Side-chain replacements in a minibinder against polyketide cyclase

The target is a polyketide cyclase: MPRFAHTLSVSAPPSAIFAIVDDVSQTPTWLSRCTGIDKLDPGTNDVGTRLRYHYADGRRTGVMDGQIVAREPDRHFAMKFTDRMMDVTVDFVAASDGVGTTLTHTIDIATKGFGRAFGPVIKRQLPKQTLDAMTSLKRLAEQRTSA

The starting minibinder is: SHITFKQFKELVSLIIEAVESGDIAKAIDIASKLLEKAEKDFEEAKKAGDKKAEKFADMVVENTELLIFLLQ

Backbone model:
């Protein structure tokens, strides 16, 4: 079961980072393949809030349905998305480090059915793509803090 | 003729082999051609009213779309 973690130092407080990641309408501004995340349940953004993740990769668009699985203001935000071949958990944990924030992003992929054959592709491709997204998130949070 | 399950497994194995050798362009090319054929099979099965063939082609389309997404 592939699990990838990236840790970055961000020159912004945790509140600036989570103002971006907790607001799923902002996800396309830092995650290039994401075209949107819809909240399917009205009201508060609590654990169990259903989501629809929209993606595009130049030729194709797709969706994955999911939900918020963890939320602690300015400290922890996690979502789980599913399709027929895999469950994907996306997790952000932050800790103030005196000068900014240590941000850890974890992706946990549970393959199922024919998706189990995709492990070599996941292991090779996904870490590069997620590191690029994390760098963009860092830049955006830092820009907003220095303005 | 439509893609068989055996052919699908063989093409997925070739895609994975290309990835393991570092030839991502080859992997994408094979997967893209598989997707085009599977989409054609899906439309032909749907037009013919063949629900079993339609369901199988749909499964190939979904698996191949995910694979292309992971490759890019």
């Amino acid at each position: 079961m592939p699990r990838f973690a990236h840790t970055l130092s961000v020159s912004a407080p945790p509140s600036a980072i989570f103002a971006i990641v907790d607001d799923v309408s902002q996800t396309p501004t830092w995650l290039s393949r994401c075209t949107g995340i819809d909240k399917l349940d009205p009201g508060t953004n609590d654990v169990g809030t259903r989501l629809r993740y929209h993606y595009a990769d130049g030729r194709r668009t797709g969706v994955m349905d999911g939900q918020i699985v963890a939320r602690e203001p300015d400290r922890h935000f996690a979502m789980k998305f599913t399709d027929r071949m895999m469950d994907v958990t996306v997790d952000f944990v932050a800790a103030s480090d005196g000068v900014g924030t240590t941000l850890t992003h974890t992706i946990d992929i549970a393959t199922k059915g024919f998706g189990r054959a995709f492990g070599p592709v996941i292991k090779r491709q996904l870490p590069k793509q997620t590191l690029d997204a994390m760098t963009s998130l860092k830049r955006l949070a830092e820009q907003r803090t220095s303005a | 003729s439509h893609i068989t399950f055996k052919q699908f497994k063989e093409l997925v194995s070739l895609i994975i082999e290309a990835v393991e050798s570092g030839d991502i362009a080859k992997a994408i090319d094979i997967a893209s051609k598989l997707l085009e054929k599977a989409e054609k099979d899906f439309e032909e099965a749907k037009k013919a009213g063949d629900k079993k063939a339609e369901k199988f082609a749909d499964m190939v389309v979904e698996n191949t779309e995910l694979l292309i997404f992971l490759l890019q």

All structures and binding effects described here are predicted by computation, and none has been measured.

The first variant is S32E, in the binder's second helix, where the serine has no lasting contact with the target. Predicted binding comes out level with the starting sequence. The glutamate finds no steady partner either, which probably explains why the added charge matters so little. The starting sequence remains the working design, the one each new variant is built on and compared with.

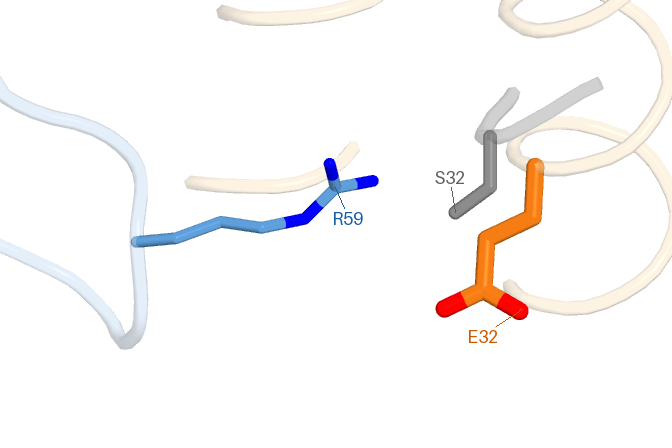
S32E near target R59, with the old side chain in gray, the new one in orange and the target in blue. Here and below, any dashes link polar atoms that lie close in one sampled model; the text goes by what most predictions agree on, which may be fewer bonds.

L71F replaces a third-helix leucine that rests against target V121 and makes a backbone hydrogen bond to target Q125. This variant is predicted to bind less strongly than the working design. It cannot be placed reliably on the target, so a poor fit for the larger ring is only a guess. L71 stays.

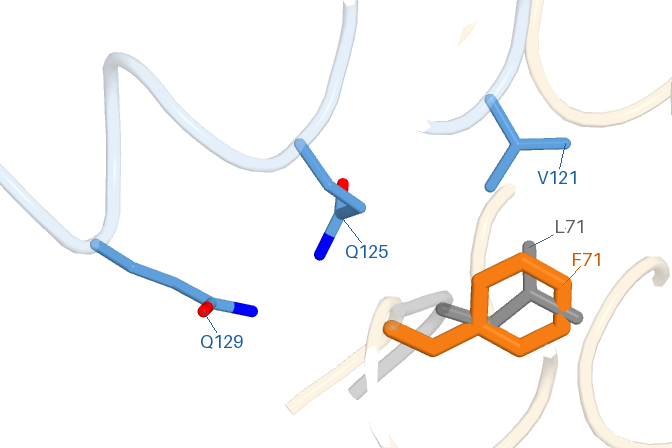
L71F with target V121, Q125 and Q129.

L67V shortens the leucine one turn earlier, which touches target F118. With this replacement, the interface is expected to weaken, and no dependable binding arrangement emerges. Valine has less reach than leucine and is less comfortable in a helix, and either could contribute. L67 is kept.

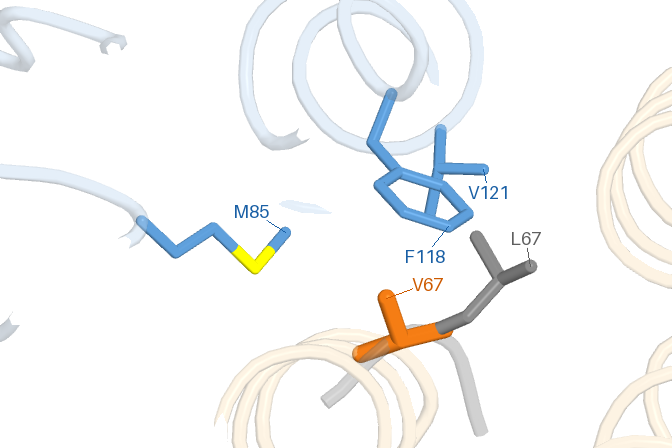
L67V with target M85, F118 and V121.

L70K puts lysine in place of a third-helix leucine that lies against target F118 and I122 and forms a backbone hydrogen bond to target Q129. The replacement lowers predicted affinity and is dropped. The modelled complex is too uncertain to read contacts from, but burying a charge among these hydrophobic residues would probably be costly.

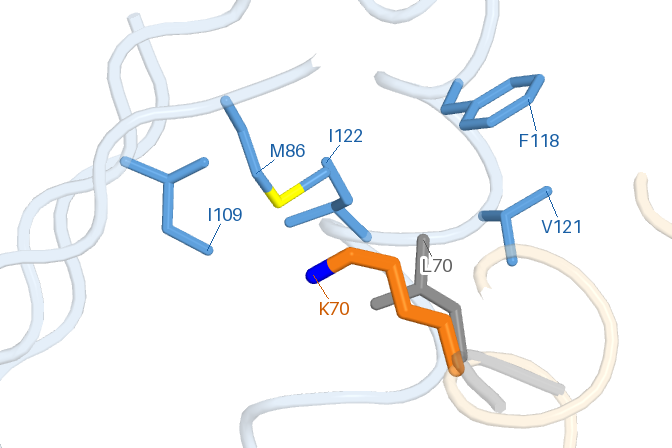
L70K, laid onto the earlier design's pose, with target M86, I109, F118, V121 and I122.

M59F changes a third-helix methionine that has no consistent contact with the target. The result is a large predicted gain over the working design. The new ring packs against target F114, and other contacts appear: binder K9 with target F114, binder V12 with target F118, and binder F69 with target M86. A rigid aromatic side chain may give F114 a better surface than flexible methionine does, helping the first and third helices settle onto the target together. M59F joins the working design.

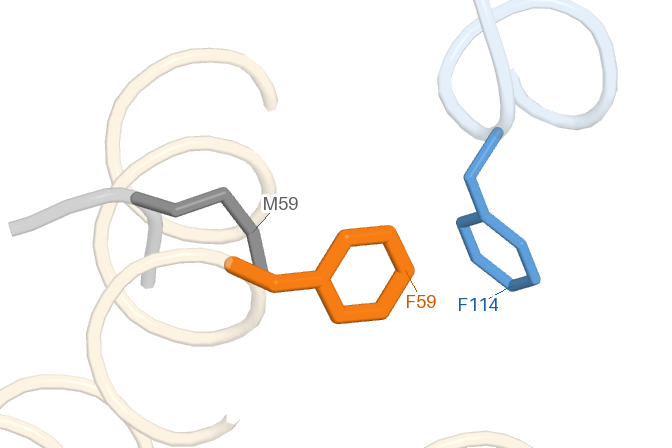
M59F with target F114.

Q72N shortens the binder's last residue, a loop glutamine that now touches target R33 and D57 and makes a backbone hydrogen bond to target Q129. The variant is computed to bind more strongly and is carried forward. Asparagine keeps the D57 and Q129 interactions but leaves R33, while binder L70 loses its own hydrogen bond to Q129. These contacts do not explain the improvement.

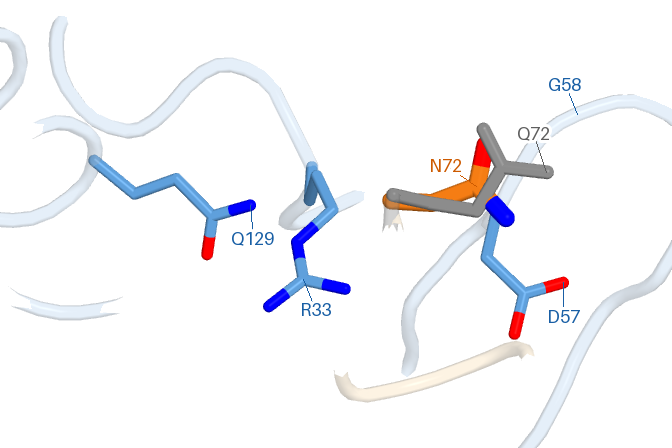
Q72N with target R33, D57, G58 and Q129.

N63L+L67F alters two third-helix positions. In the working design, N63 sits against target F114 and F118 and hydrogen bonds to the backbone of target G115, while L67 touches F118. The modelled interface becomes far weaker, and the pair is set aside. L63 contacts target M85, F114 and F118, and F67 reaches target F118 and V121. However, the G115 bond is gone, and binder F8, K9 and V12 lose their contacts with the two target rings. The missing bond or crowding by the added bulk could be responsible.

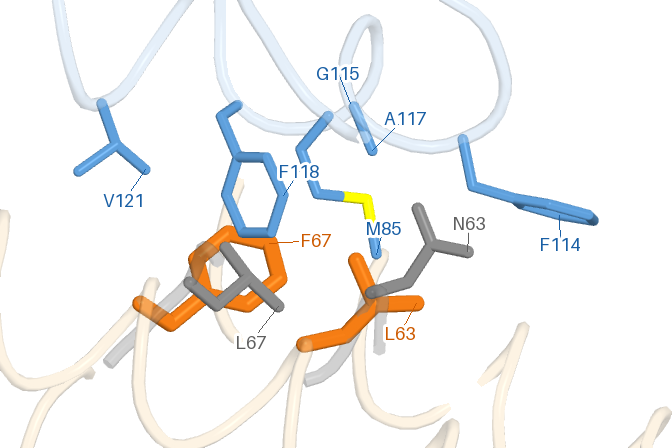
N63L+L67F with target M85, F114, G115, A117, F118 and V121.

I16M replaces a first-helix isoleucine that leans on target P120. It makes the binder far less potent in the prediction, so I16 stays. Methionine touches target F118 and V121 as well as P120, but binder E20 loses a backbone hydrogen bond to target R124, and binder E62 and N63 come away from target M85 and F114, respectively. The longer side chain may win local contacts by shifting the binder out of a better overall fit.

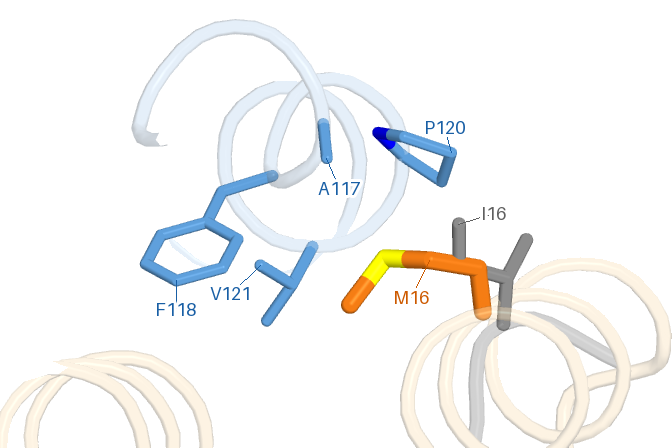
I16M with target A117, F118, P120 and V121.

E62N removes the charge from a third-helix residue that forms a salt bridge with target R84 and touches target M85. Computed binding is about equal to that of the working design, which remains unchanged. Asparagine keeps the M85 contact and gives up the salt bridge, suggesting that this charge pair adds little, as is common where water competes for both partners.

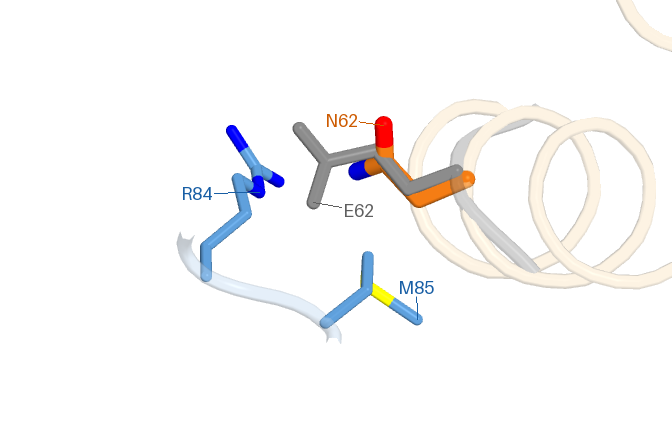
E62N with target R84 and M85.

N63S puts a smaller polar residue in place of the asparagine that contacts target F114, F118 and the G115 backbone. The variant is predicted to bind far less strongly and is not kept. Serine only grazes target M85 and F118 and makes no bond to G115, while binder V12 and L66 lose touch with target F118 and T111, respectively. Asparagine seems to supply both the reach that serine lacks and the hydrogen bonding that leucine lacks.

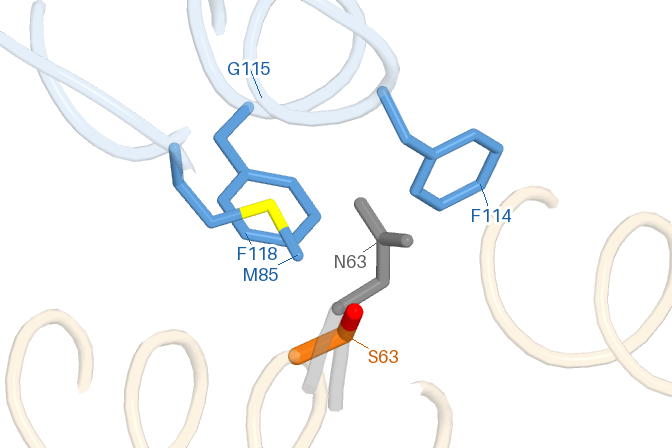
N63S with target M85, F114, G115 and F118.

V19P+V61I changes a first-helix valine that lies against target V121 and R124, along with a third-helix valine that has no regular target partner. The interface is expected to become much weaker, and both valines stay. P19 keeps R124 but loses V121, and I61 still makes no steady contact. Proline's tendency to disrupt helices is a plausible cause, although neither replacement is tested alone.

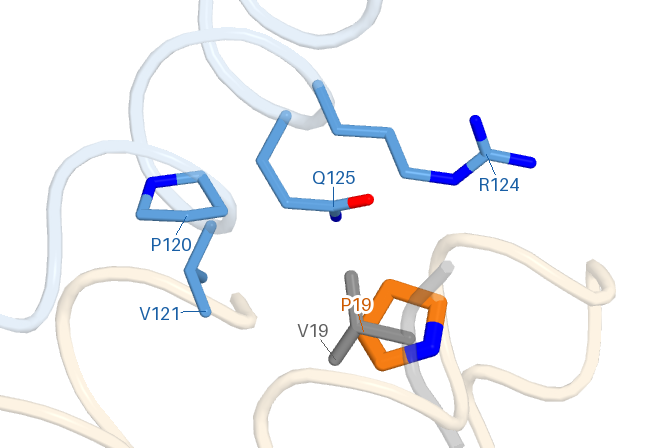
V19P with target P120, V121, R124 and Q125.

In I24N+L66F, the old second-helix isoleucine touches target Q125, and the old third-helix leucine nestles among target M85, M86, T111 and F118. The pair reduces predicted affinity and is discarded. N24 hydrogen bonds to Q125 and F66 keeps the leucine's partners, but binder N63 loses its bond to target G115. The larger ring may disturb that neighboring interaction, though the change at position 24 could also contribute.

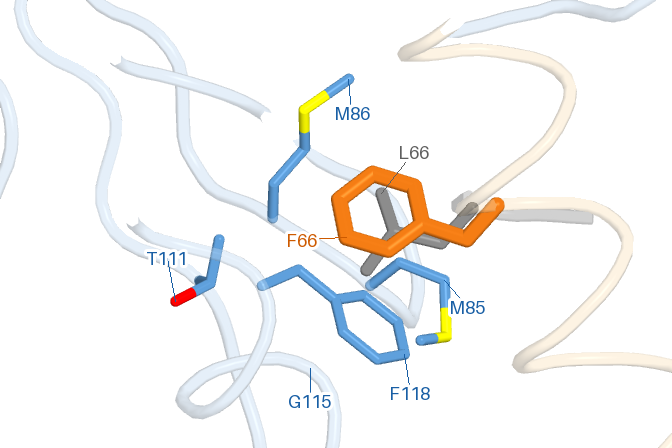
L66F with target M85, M86, T111, G115 and F118.

V12W+D58Y replaces a first-helix valine touching target F118 and a third-helix aspartate that forms a salt bridge with target R84. The computed result is a loss relative to the working design, so neither is adopted. Tryptophan spreads over target F114, A117 and F118 and hydrogen bonds to the A117 backbone, while binder F5 and K9 lose contact with F114. Tyrosine finds no stable partner. Displaced packing, the lost salt bridge or both may outweigh what tryptophan adds.

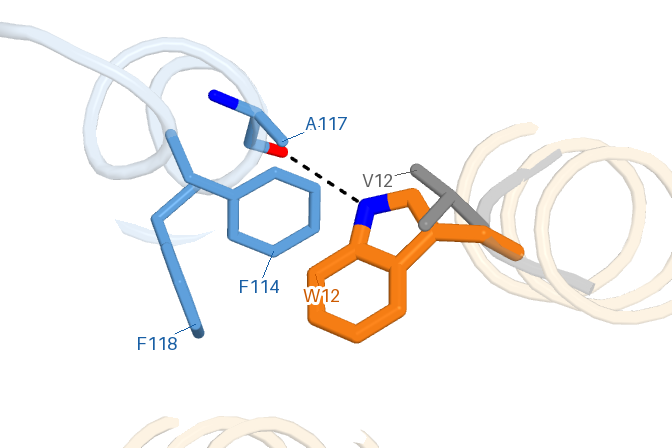
V12W with target F114, A117 and F118.

A53D adds a charge at a third-helix position with no persistent target contact. The variant is predicted to bind about as strongly as the working design. The aspartate also stays clear of the target, the likely reason it makes little difference. A53 remains.

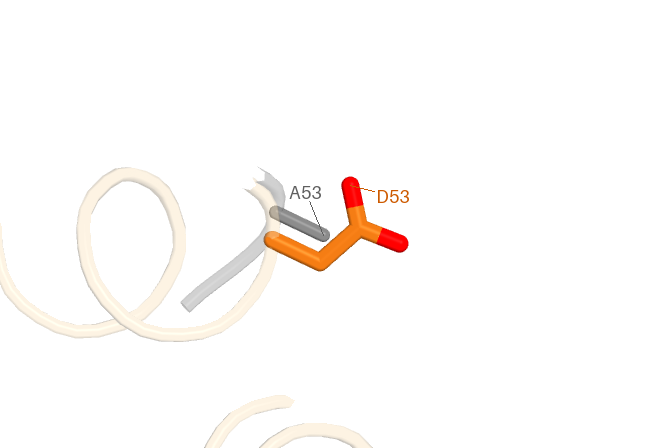
A53D, with no target residue close enough to be drawn.

F69E+L70V changes neighbors near the end of the third helix. F69 packs against target R33, Y55 and M86 and makes a backbone hydrogen bond to R33, while L70 contacts target F118 and I122. The predicted interface becomes far weaker, and the binder has no convincing placement on the target. Trading a ring for a charge and shortening the leucine probably strips away hydrophobic packing, but their shares cannot be separated. Both original residues are retained.

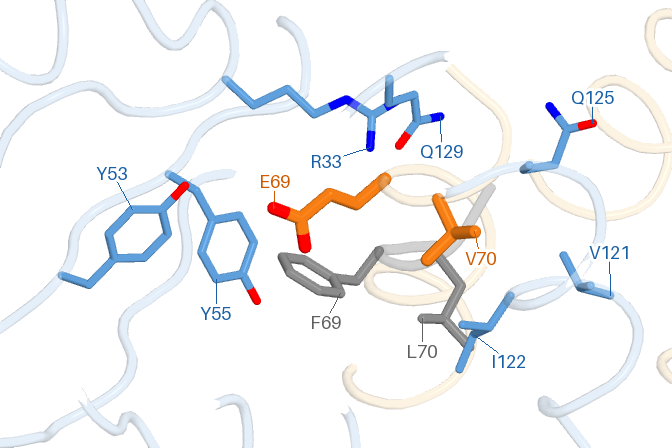
F69E+L70V with target R33, Y53, Y55, V121, I122, Q125 and Q129.

E62N+E65R replaces two third-helix glutamates: E62 pairs with target R84 and touches target M85, and E65 forms a salt bridge with target R60. Together they make the binder more potent in the prediction, and both enter the working design. N62 keeps M85, while R65 lies along R60 and hydrogen bonds to the backbone of target T61. Binder L70 and N72 gain backbone hydrogen bonds to target Q129 and R33, respectively, although binder E20 loses its bond to target R124 and N72 leaves target D57. Since E62N alone makes little difference, the gain probably comes from E65R, by itself or in combination. Arginine's packing and hydrogen bonding may outweigh the repulsion between like charges.

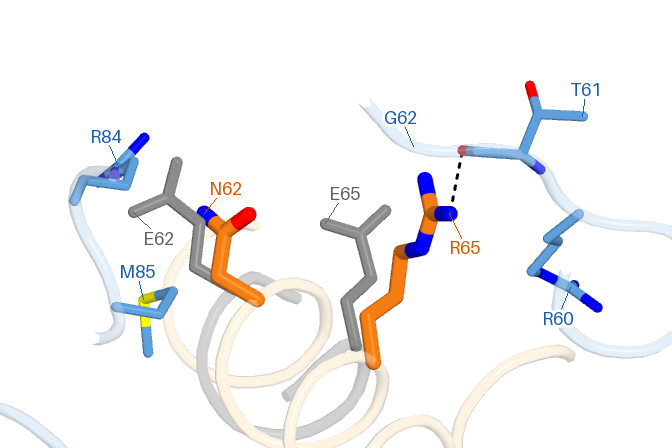
E62N+E65R with target R60, T61, G62, R84 and M85.

The best design of the series carries M59F+E62N+E65R+Q72N. It has a confidently modelled interface and is predicted to bind far better than the start.

Its sequence is: SHITFKQFKELVSLIIEAVESGDIAKAIDIASKLLEKAEKDFEEAKKAGDKKAEKFADFVVNNTRLLIFLLN

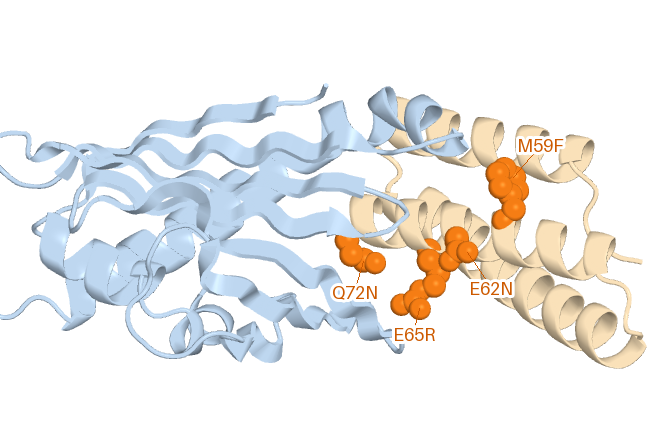
The whole final complex, with the target in pale blue, the binder in pale orange and the side chains that differ from the start as orange spheres.

The predictions favor a binder that fits closely around target F114 and F118. Binder F59, the source of the large gain, joins F5, F8 and K9 at the first ring, while V12, L66, L67 and L70 cover the second with aliphatic side chains. Between them, binder position 63 favors asparagine, which touches both rings and bonds to the target G115 backbone. Binder I16, V19 and L71 extend the hydrophobic surface over target P120 and V121, and binder F69 supplies a ring for target R33, Y55 and M86.

Among the binder's polar positions, the predictions favor asparagine at 72 and, alongside N62, arginine at 65, while positions 32 and 53 tolerate a negative charge. They disfavor variants that shrink or charge the hydrophobic contacts, put proline in the first helix, or enlarge residues that already pack against the target. Aromatic bulk is favored at position 59, where the old side chain makes no steady contact, but additional contacts elsewhere often come at the expense of the existing fit.